The target is a helix-turn-helix protein from Bacillaceae.

Target sequence: MKIEFGRCLLREVLRRAGMKQIDLAERSSKTETQISDYINGRKYMSYRTAIEFSIIIGCHAEEFYDWEYQGFKKEE

Starting binder: GPEDEVEITVIIRDSNGNIIERITARVPESSVAESESEEPIMMILSMSDKGVLVVLVFPNGTALVIRKIGDEVNVKVVSAEKYREEIEKFEASQ

A model of the two together, with the target as the first chain:
């Protein structure tokens, strides 16, 4: 089993939802600066933050980071 | 055989592709057998300066919880109703 987490996708998620960073800041417990920190990779979201944002935006928390999954094995 | 193990590797990269965290564990295949045949429906990452928690939620109603604090790695399987407790405990300790 191999799992990889990559860059933050919050900017892309907001764009798809038609929501600006200031809109997310006004509806959440985070400031525009904190949201910018997530977007630019200076800070990682906690699960609590990811759930809060997913509810506000109308998406799933797993959409906020680029990730890959390879199962346990497929050797024949 | 009955002691067959599977390797679990978690890699966390920054936006430049550099590895900033690597978690490696080997667990008995029997401990993850219900999760082997399916892709997770949800992946949860929580990370701080002190530790990393990764949770994989599977369609069969189980979750794989992988935690690294310092050099210590812990892996366990919990029911889908209990993985949030594991996350809450981890985040409260950070």
């Amino acid at each position: 089993m191999k799992i990889e987490f990559g860059r933050c996708l919050l900017r892309e998620v907001l764009r798809r939802a038609g929501m600006k960073q200031i809109d997310l800041a006004e509806r959440s417990s985070k400031t525009e600066t904190q949201i910018s920190d997530y977007i630019n990779g200076r800070k990682y979201m906690s699960y609590r933050t990811a759930i809060e944002f997913s509810i506000i935006i109308g998406c799933h928390a797993e959409e906020f980071y680029d990730w890959e999954y390879q199962g346990f094995k497929k050797e024949e | 055989g009955p002691e067959d193990e599977v390797e679990i590797t978690v890699i966390i990269r920054d936006s430049n592709g550099n590895i900033i965290e690597r978690i490696t564990a080997r667990v008995p295949e029997s401990s993850v057998a219900e999760s082997e045949s399916e892709e997770p429906i949800m992946m949860i990452l929580s990370m701080s300066d002190k530790g990393v928690l990764v949770v994989l939620v599977f369609p069969n109603g189980t979750a794989l919880v992988i935690r690294k604090i310092g050099d210590e790695v812990n892996v366990k399987v919990v029911s889908a109703e209990k993985y949030r407790e594991e996350i809450e405990k981890f985040e409260a300790s950070q």

The structures and all effects on binding described here are a model's predictions, with no experiment behind them.

## Mutant 1: L64F

Binder residue L64, in the fifth strand, rests against M1 of the target. With L64F, the design ranks worse, and the model cannot place it on the target with confidence. The rigid ring may be too bulky here, but without a reliable structure that remains a guess.

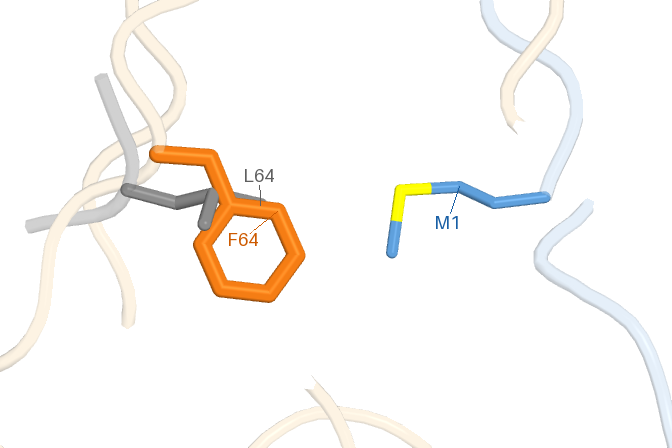
L64F beside target M1, with the old side chain in gray, the new one in orange and the target in blue. The close-ups each come from a single predicted structure, whose polar contacts are dashed; some don't hold up in repeat predictions, and the text doesn't count them.

## Mutant 2: I41V

I41V shortens a binder loop residue that only grazes target E62. The ranking is essentially unchanged, so the starting design remains the running best. Valine makes no persistent contact, which suggests that the missing methyl group contributed little.

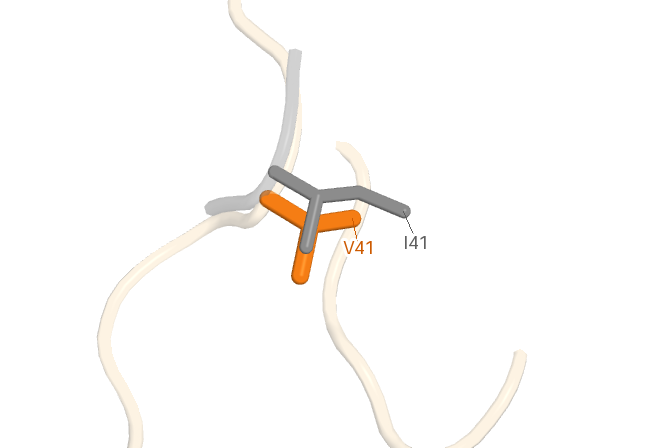
The I41V site, with no target residue near enough to be drawn.

## Mutant 3: E39S

In the same loop, E39 lies against target Y69. E39S is predicted to boost binding and becomes the running best. Serine keeps the Y69 contact, although binder V6, V32 and E36 lose theirs with target F72. The contacts do not explain the gain; a small, neutral side chain may simply be easier to accommodate beside an aromatic ring.

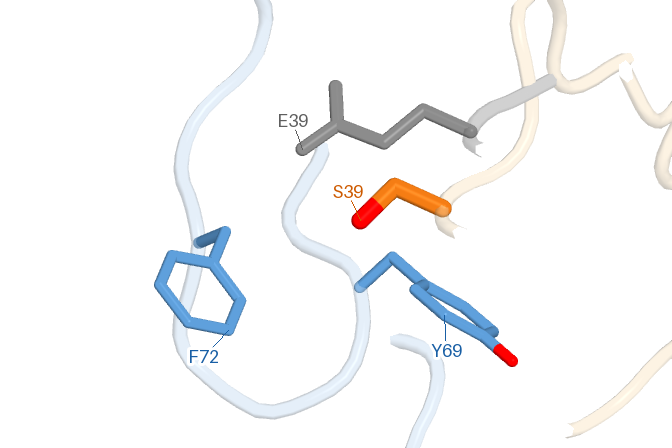
E39S with target Y69 and F72.

## Mutant 4: R13S

R13, in the binder's first strand, forms a salt bridge with target E4 and hydrogen-bonds through its backbone to target F5 and Y44. R13S lowers predicted affinity. Both backbone bonds survive, but serine has neither the charge nor the reach for the salt bridge, whose loss is the likely cost.

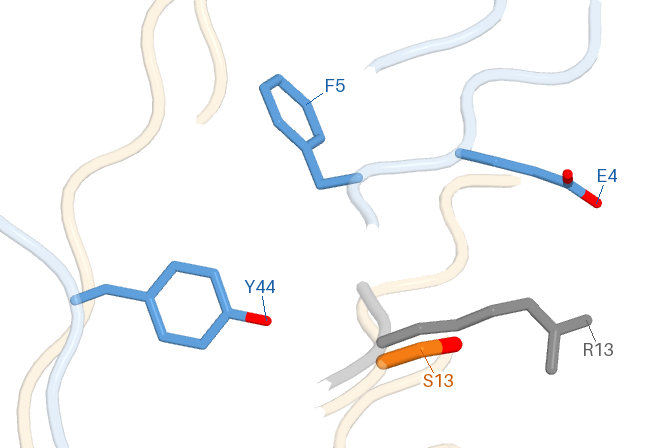
R13S with target E4, F5 and Y44.

## Mutant 5: L45Y

L45Y replaces a third-strand leucine that touches target F5 and Y44. The mutant is inferior by the score. Tyrosine meets both rings and the binder's F72 contacts return, but I12 and R13 disengage from target Y44, and E91 from target S46. The larger side chain probably displaces its neighbours from this part of the target.

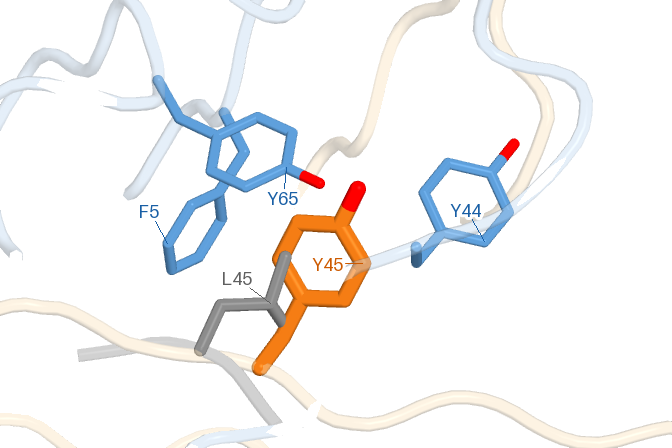
L45Y with target F5, Y44 and Y65.

## Mutant 6: E91H

E91, in the binder's helix, contacts target S46 and Y47 and hydrogen-bonds to the backbone of Y47 and R48. E91H ranks far worse and yields no dependable model of the complex. A carboxylate is well suited to accepting bonds from neighbouring backbone amides, an arrangement that histidine presumably cannot reproduce.

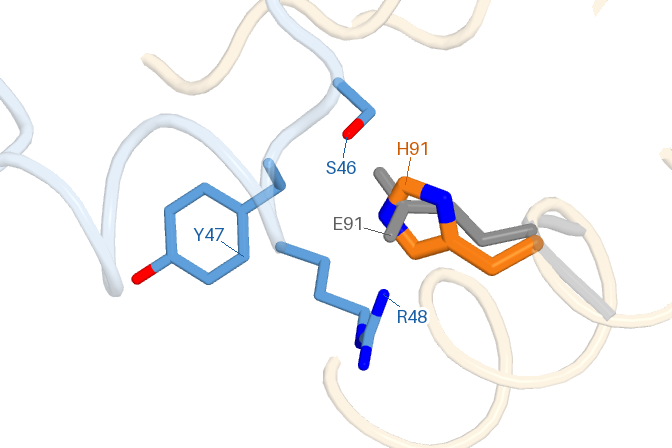
E91H, superimposed on the earlier design's pose, with target S46, Y47 and R48.

## Mutant 7: M43P

M43, in the third strand, reaches target I3, F5 and W67. With M43P the modelled interface improves greatly, and the running best is now E39S/M43P. Proline gives up I3 but retains F5 and W67, while binder V6 regains target F72 and binder F58 meets target M1. Its compact ring may fit the aromatic pair more closely and steady the local backbone.

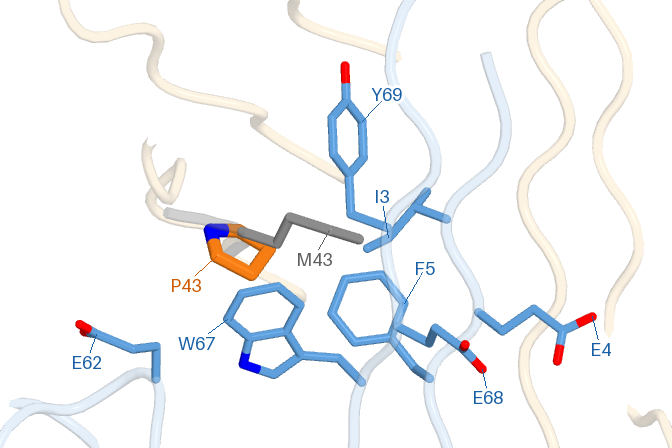
M43P with target residues including I3, F5 and W67.

## Mutant 8: V10Y

The first-strand residue V10 sits against target I3 and F5. V10Y is predicted to diminish binding sharply. Tyrosine touches only I3, which binder P43 now also reaches. The space between the paired strands seems to suit a small, branched side chain, leaving the ring unable to settle against F5.

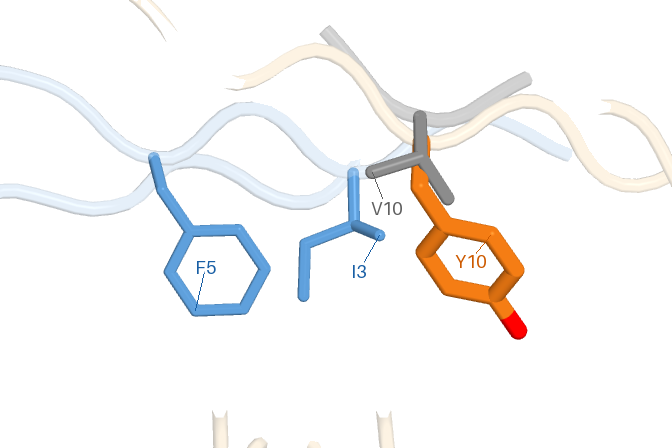
V10Y with target I3 and F5.

## Mutant 9: P43S

P43S exchanges the proline lying against target F5 and W67 for a small polar residue. The design ranks worse. Serine keeps both contacts and adds a hydrogen bond to W67. Other contacts arise with target N40, E62 and W67, while binder F58 leaves target M1 and E91 leaves target S46. Smallness alone is apparently insufficient, and proline's rigidity or nonpolar surface probably matters.

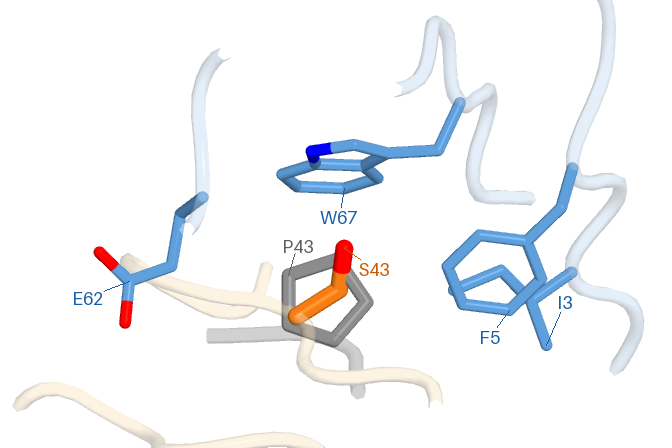
P43S with target I3, F5, E62 and W67.

## Mutant 10: V54F

V54, in the fourth strand, is another binder residue touching target F5. Predicted affinity is much lower for V54F. Phenylalanine reaches both I3 and F5, but binder V10 and I12 lose F5, and F58 loses M1. The ring appears to crowd out an established cluster, a cost that new contacts with target W67 and F72 do not offset.

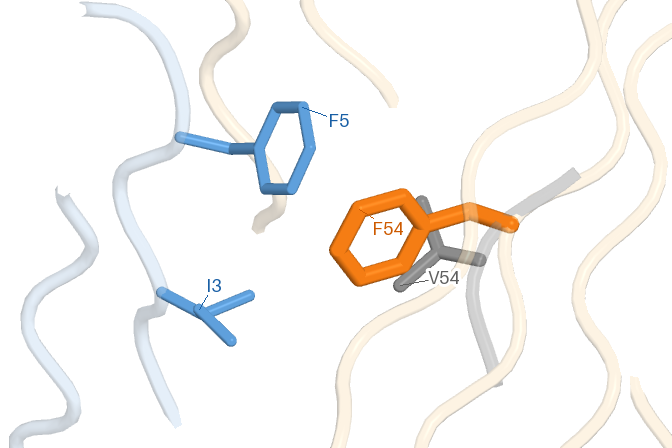
V54F with target I3 and F5.

## Mutant 11: S46W

The binder's S46, in the third strand, only brushes target Y47. S46W causes the modelled interface to deteriorate markedly. Tryptophan contacts target S46 and Y47, but binder E91 loses target S46, and contacts shift around target M1, Y69 and F72. The indole may intrude on E91's space and nudge the whole binder.

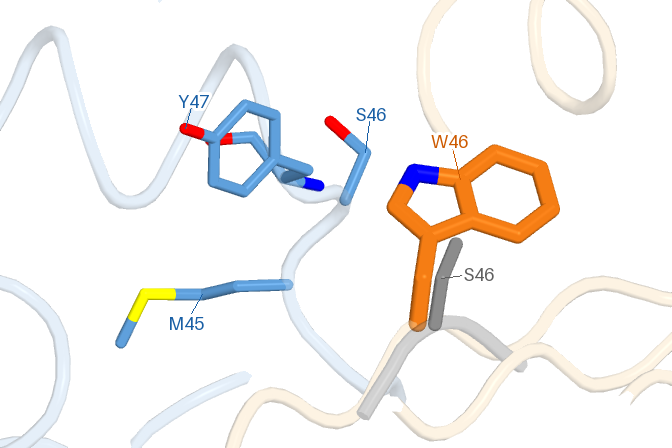
Binder S46W with target M45, S46 and Y47.

## Mutant 12: E91Y

E91Y alters the glutamate that touches target S46 and Y47 and bonds to the Y47 and R48 backbone. This mutant is inferior by the score. Tyrosine preserves the interactions with Y47 but loses the others, and a new salt bridge from binder E88 to target R48 does not compensate. Together with E91H, this suggests that the site prefers a carboxylate able to engage both backbone positions.

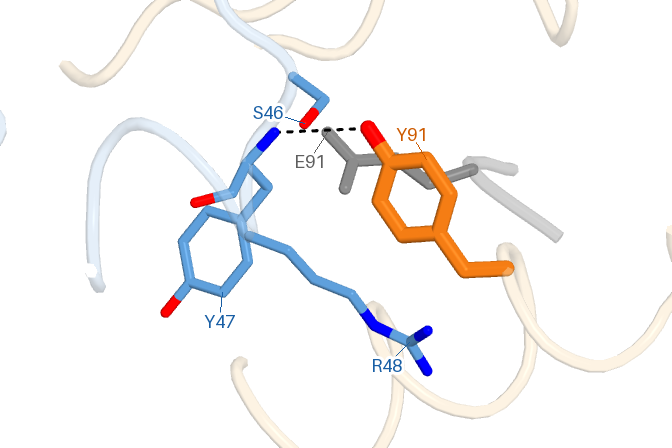
E91Y with target S46, Y47 and R48.

## Mutant 13: I44T

Binder I44, in the third strand, leans on target Y47. I44T is predicted to diminish binding. Threonine still touches Y47, although binder F58 slips away from target M1. Being shorter and more polar, threonine probably covers the ring less well.

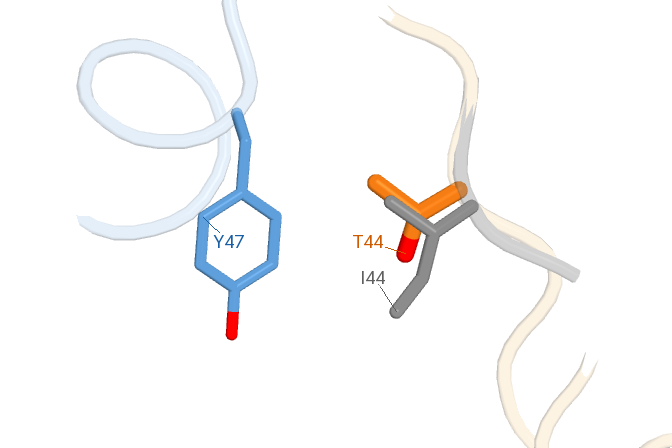
I44T with target Y47.

## Mutant 14: P43L

P43L puts a larger hydrophobic residue in place of the proline facing target F5 and W67. The result ranks far worse. Leucine touches both rings and binder M42 gains target E62, but F58 loses target M1. Since methionine, serine and leucine all trail proline, its compact, constrained shape seems more important than hydrophobicity alone.

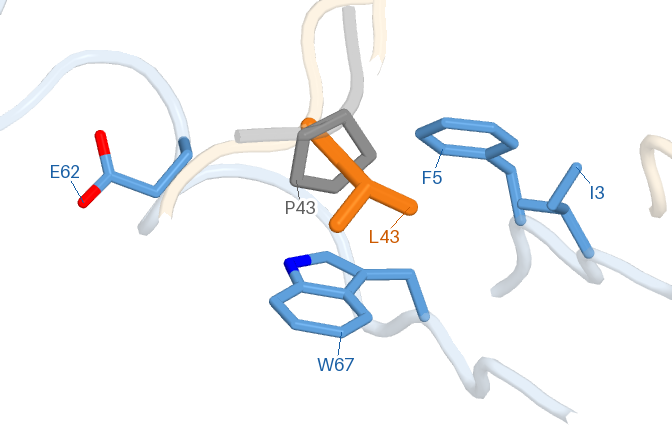
P43L with target I3, F5, E62 and W67.

## Mutant 15: F58L

F58, in the fourth strand, contacts target M1. F58L leaves predicted affinity about level, and the running best stands. Leucine has no lasting target contact, while binder M42 picks up target E62. The F58 contact therefore looks dispensable, and its loss is unlikely to explain the earlier declines by itself.

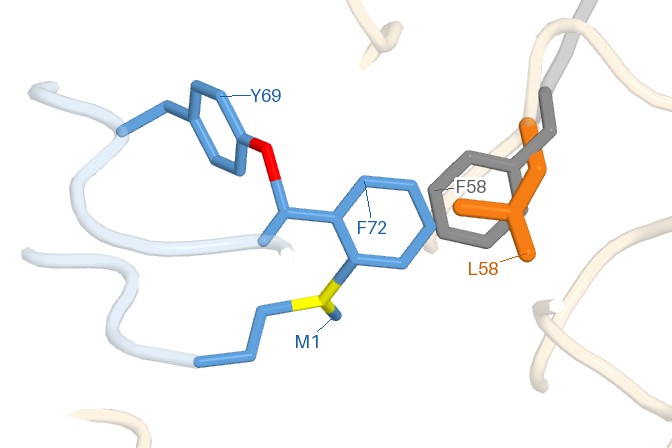
F58L with target M1, Y69 and F72.

## Mutant 16: E29I

E29I changes a binder loop residue with no consistent target contact. The mutant is comparable by the score and is not carried forward. Isoleucine also finds no partner, so its hydrophobic surface presumably goes unused. Elsewhere, binder P43 gains target E62, and L56 replaces F58 against target M1.

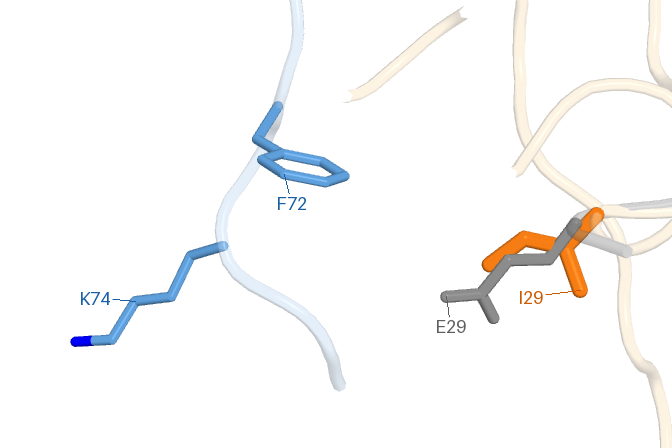
E29I with target F72 and K74.

## Mutant 17: P40S

P40, in the loop before the third strand, likewise has no sustained contact with the target. P40S ranks better and joins the running best. Serine itself stays unengaged, but binder E29 and E34 now touch target K74, and V32 bonds to that lysine through its backbone. Removing proline's constraint may let the loop settle along the target's C-terminal tail.

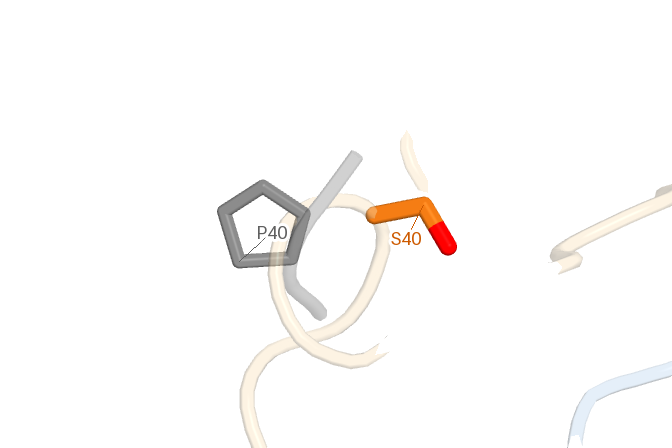
The P40S site, with no target residue within drawing range.

## Mutant 18: I87L

I87, in the binder's helix, rests on target Y47. Predicted affinity is lower with I87L. Leucine keeps the contact, so the cause is not evident, though the different branching may fit the ring less snugly.

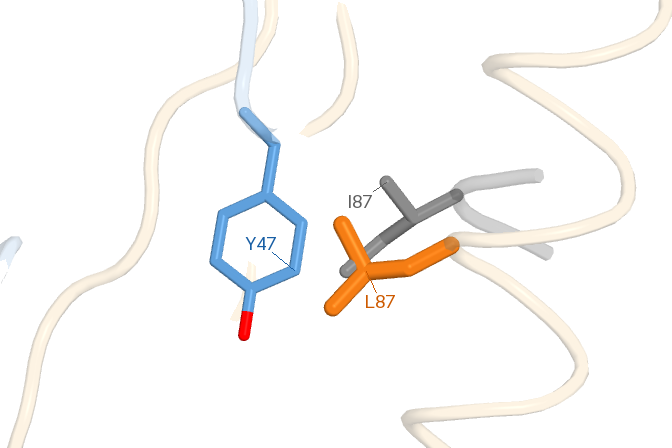
I87L with target Y47.

## The resulting design and the target's preferences

The best design overall is E39S/P40S/M43P, which ranks far better than the starting binder and has a confidently predicted interface.

Final binder: GPEDEVEITVIIRDSNGNIIERITARVPESSVAESESESSIMPILSMSDKGVLVVLVFPNGTALVIRKIGDEVNVKVVSAEKYREEIEKFEASQ

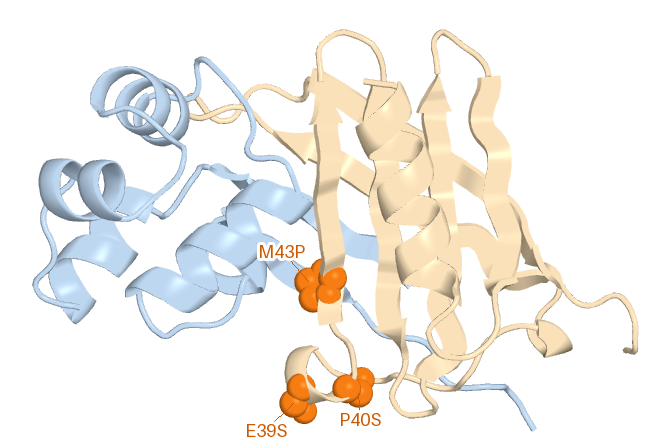
The final complex, with the target in pale blue, the binder in pale orange and the side chains that differ from the start as orange spheres.

The predictions favor a binder that pairs with the target's first strand. Binder E7, T9, I11 and R13 supply backbone hydrogen bonds to target M1, I3 and F5, and arginine at position 13 adds a salt bridge to target E4. Around target F5, modest aliphatic side chains are preferred: valine at binder positions 10 and 54 and leucine at 45, with aromatic replacements ranking lower at all three. Position 43, facing target F5 and W67, does best with proline.

At target S46, Y47 and R48, the predictions favor glutamate at binder position 91 to engage the backbone, isoleucines at 44 and 87 against the Y47 ring, and serine over tryptophan at 46. Serines at binder positions 39 and 40 suit the loop that follows the target's tail from W67 to K74, where the benefit may be indirect. Positions 29, 41 and 58 tolerated the edits tried. The changes to avoid are bulky rings at closely fitted sites, including position 64, and the loss of the R13 or E91 side-chain interactions, even when new contacts appear elsewhere.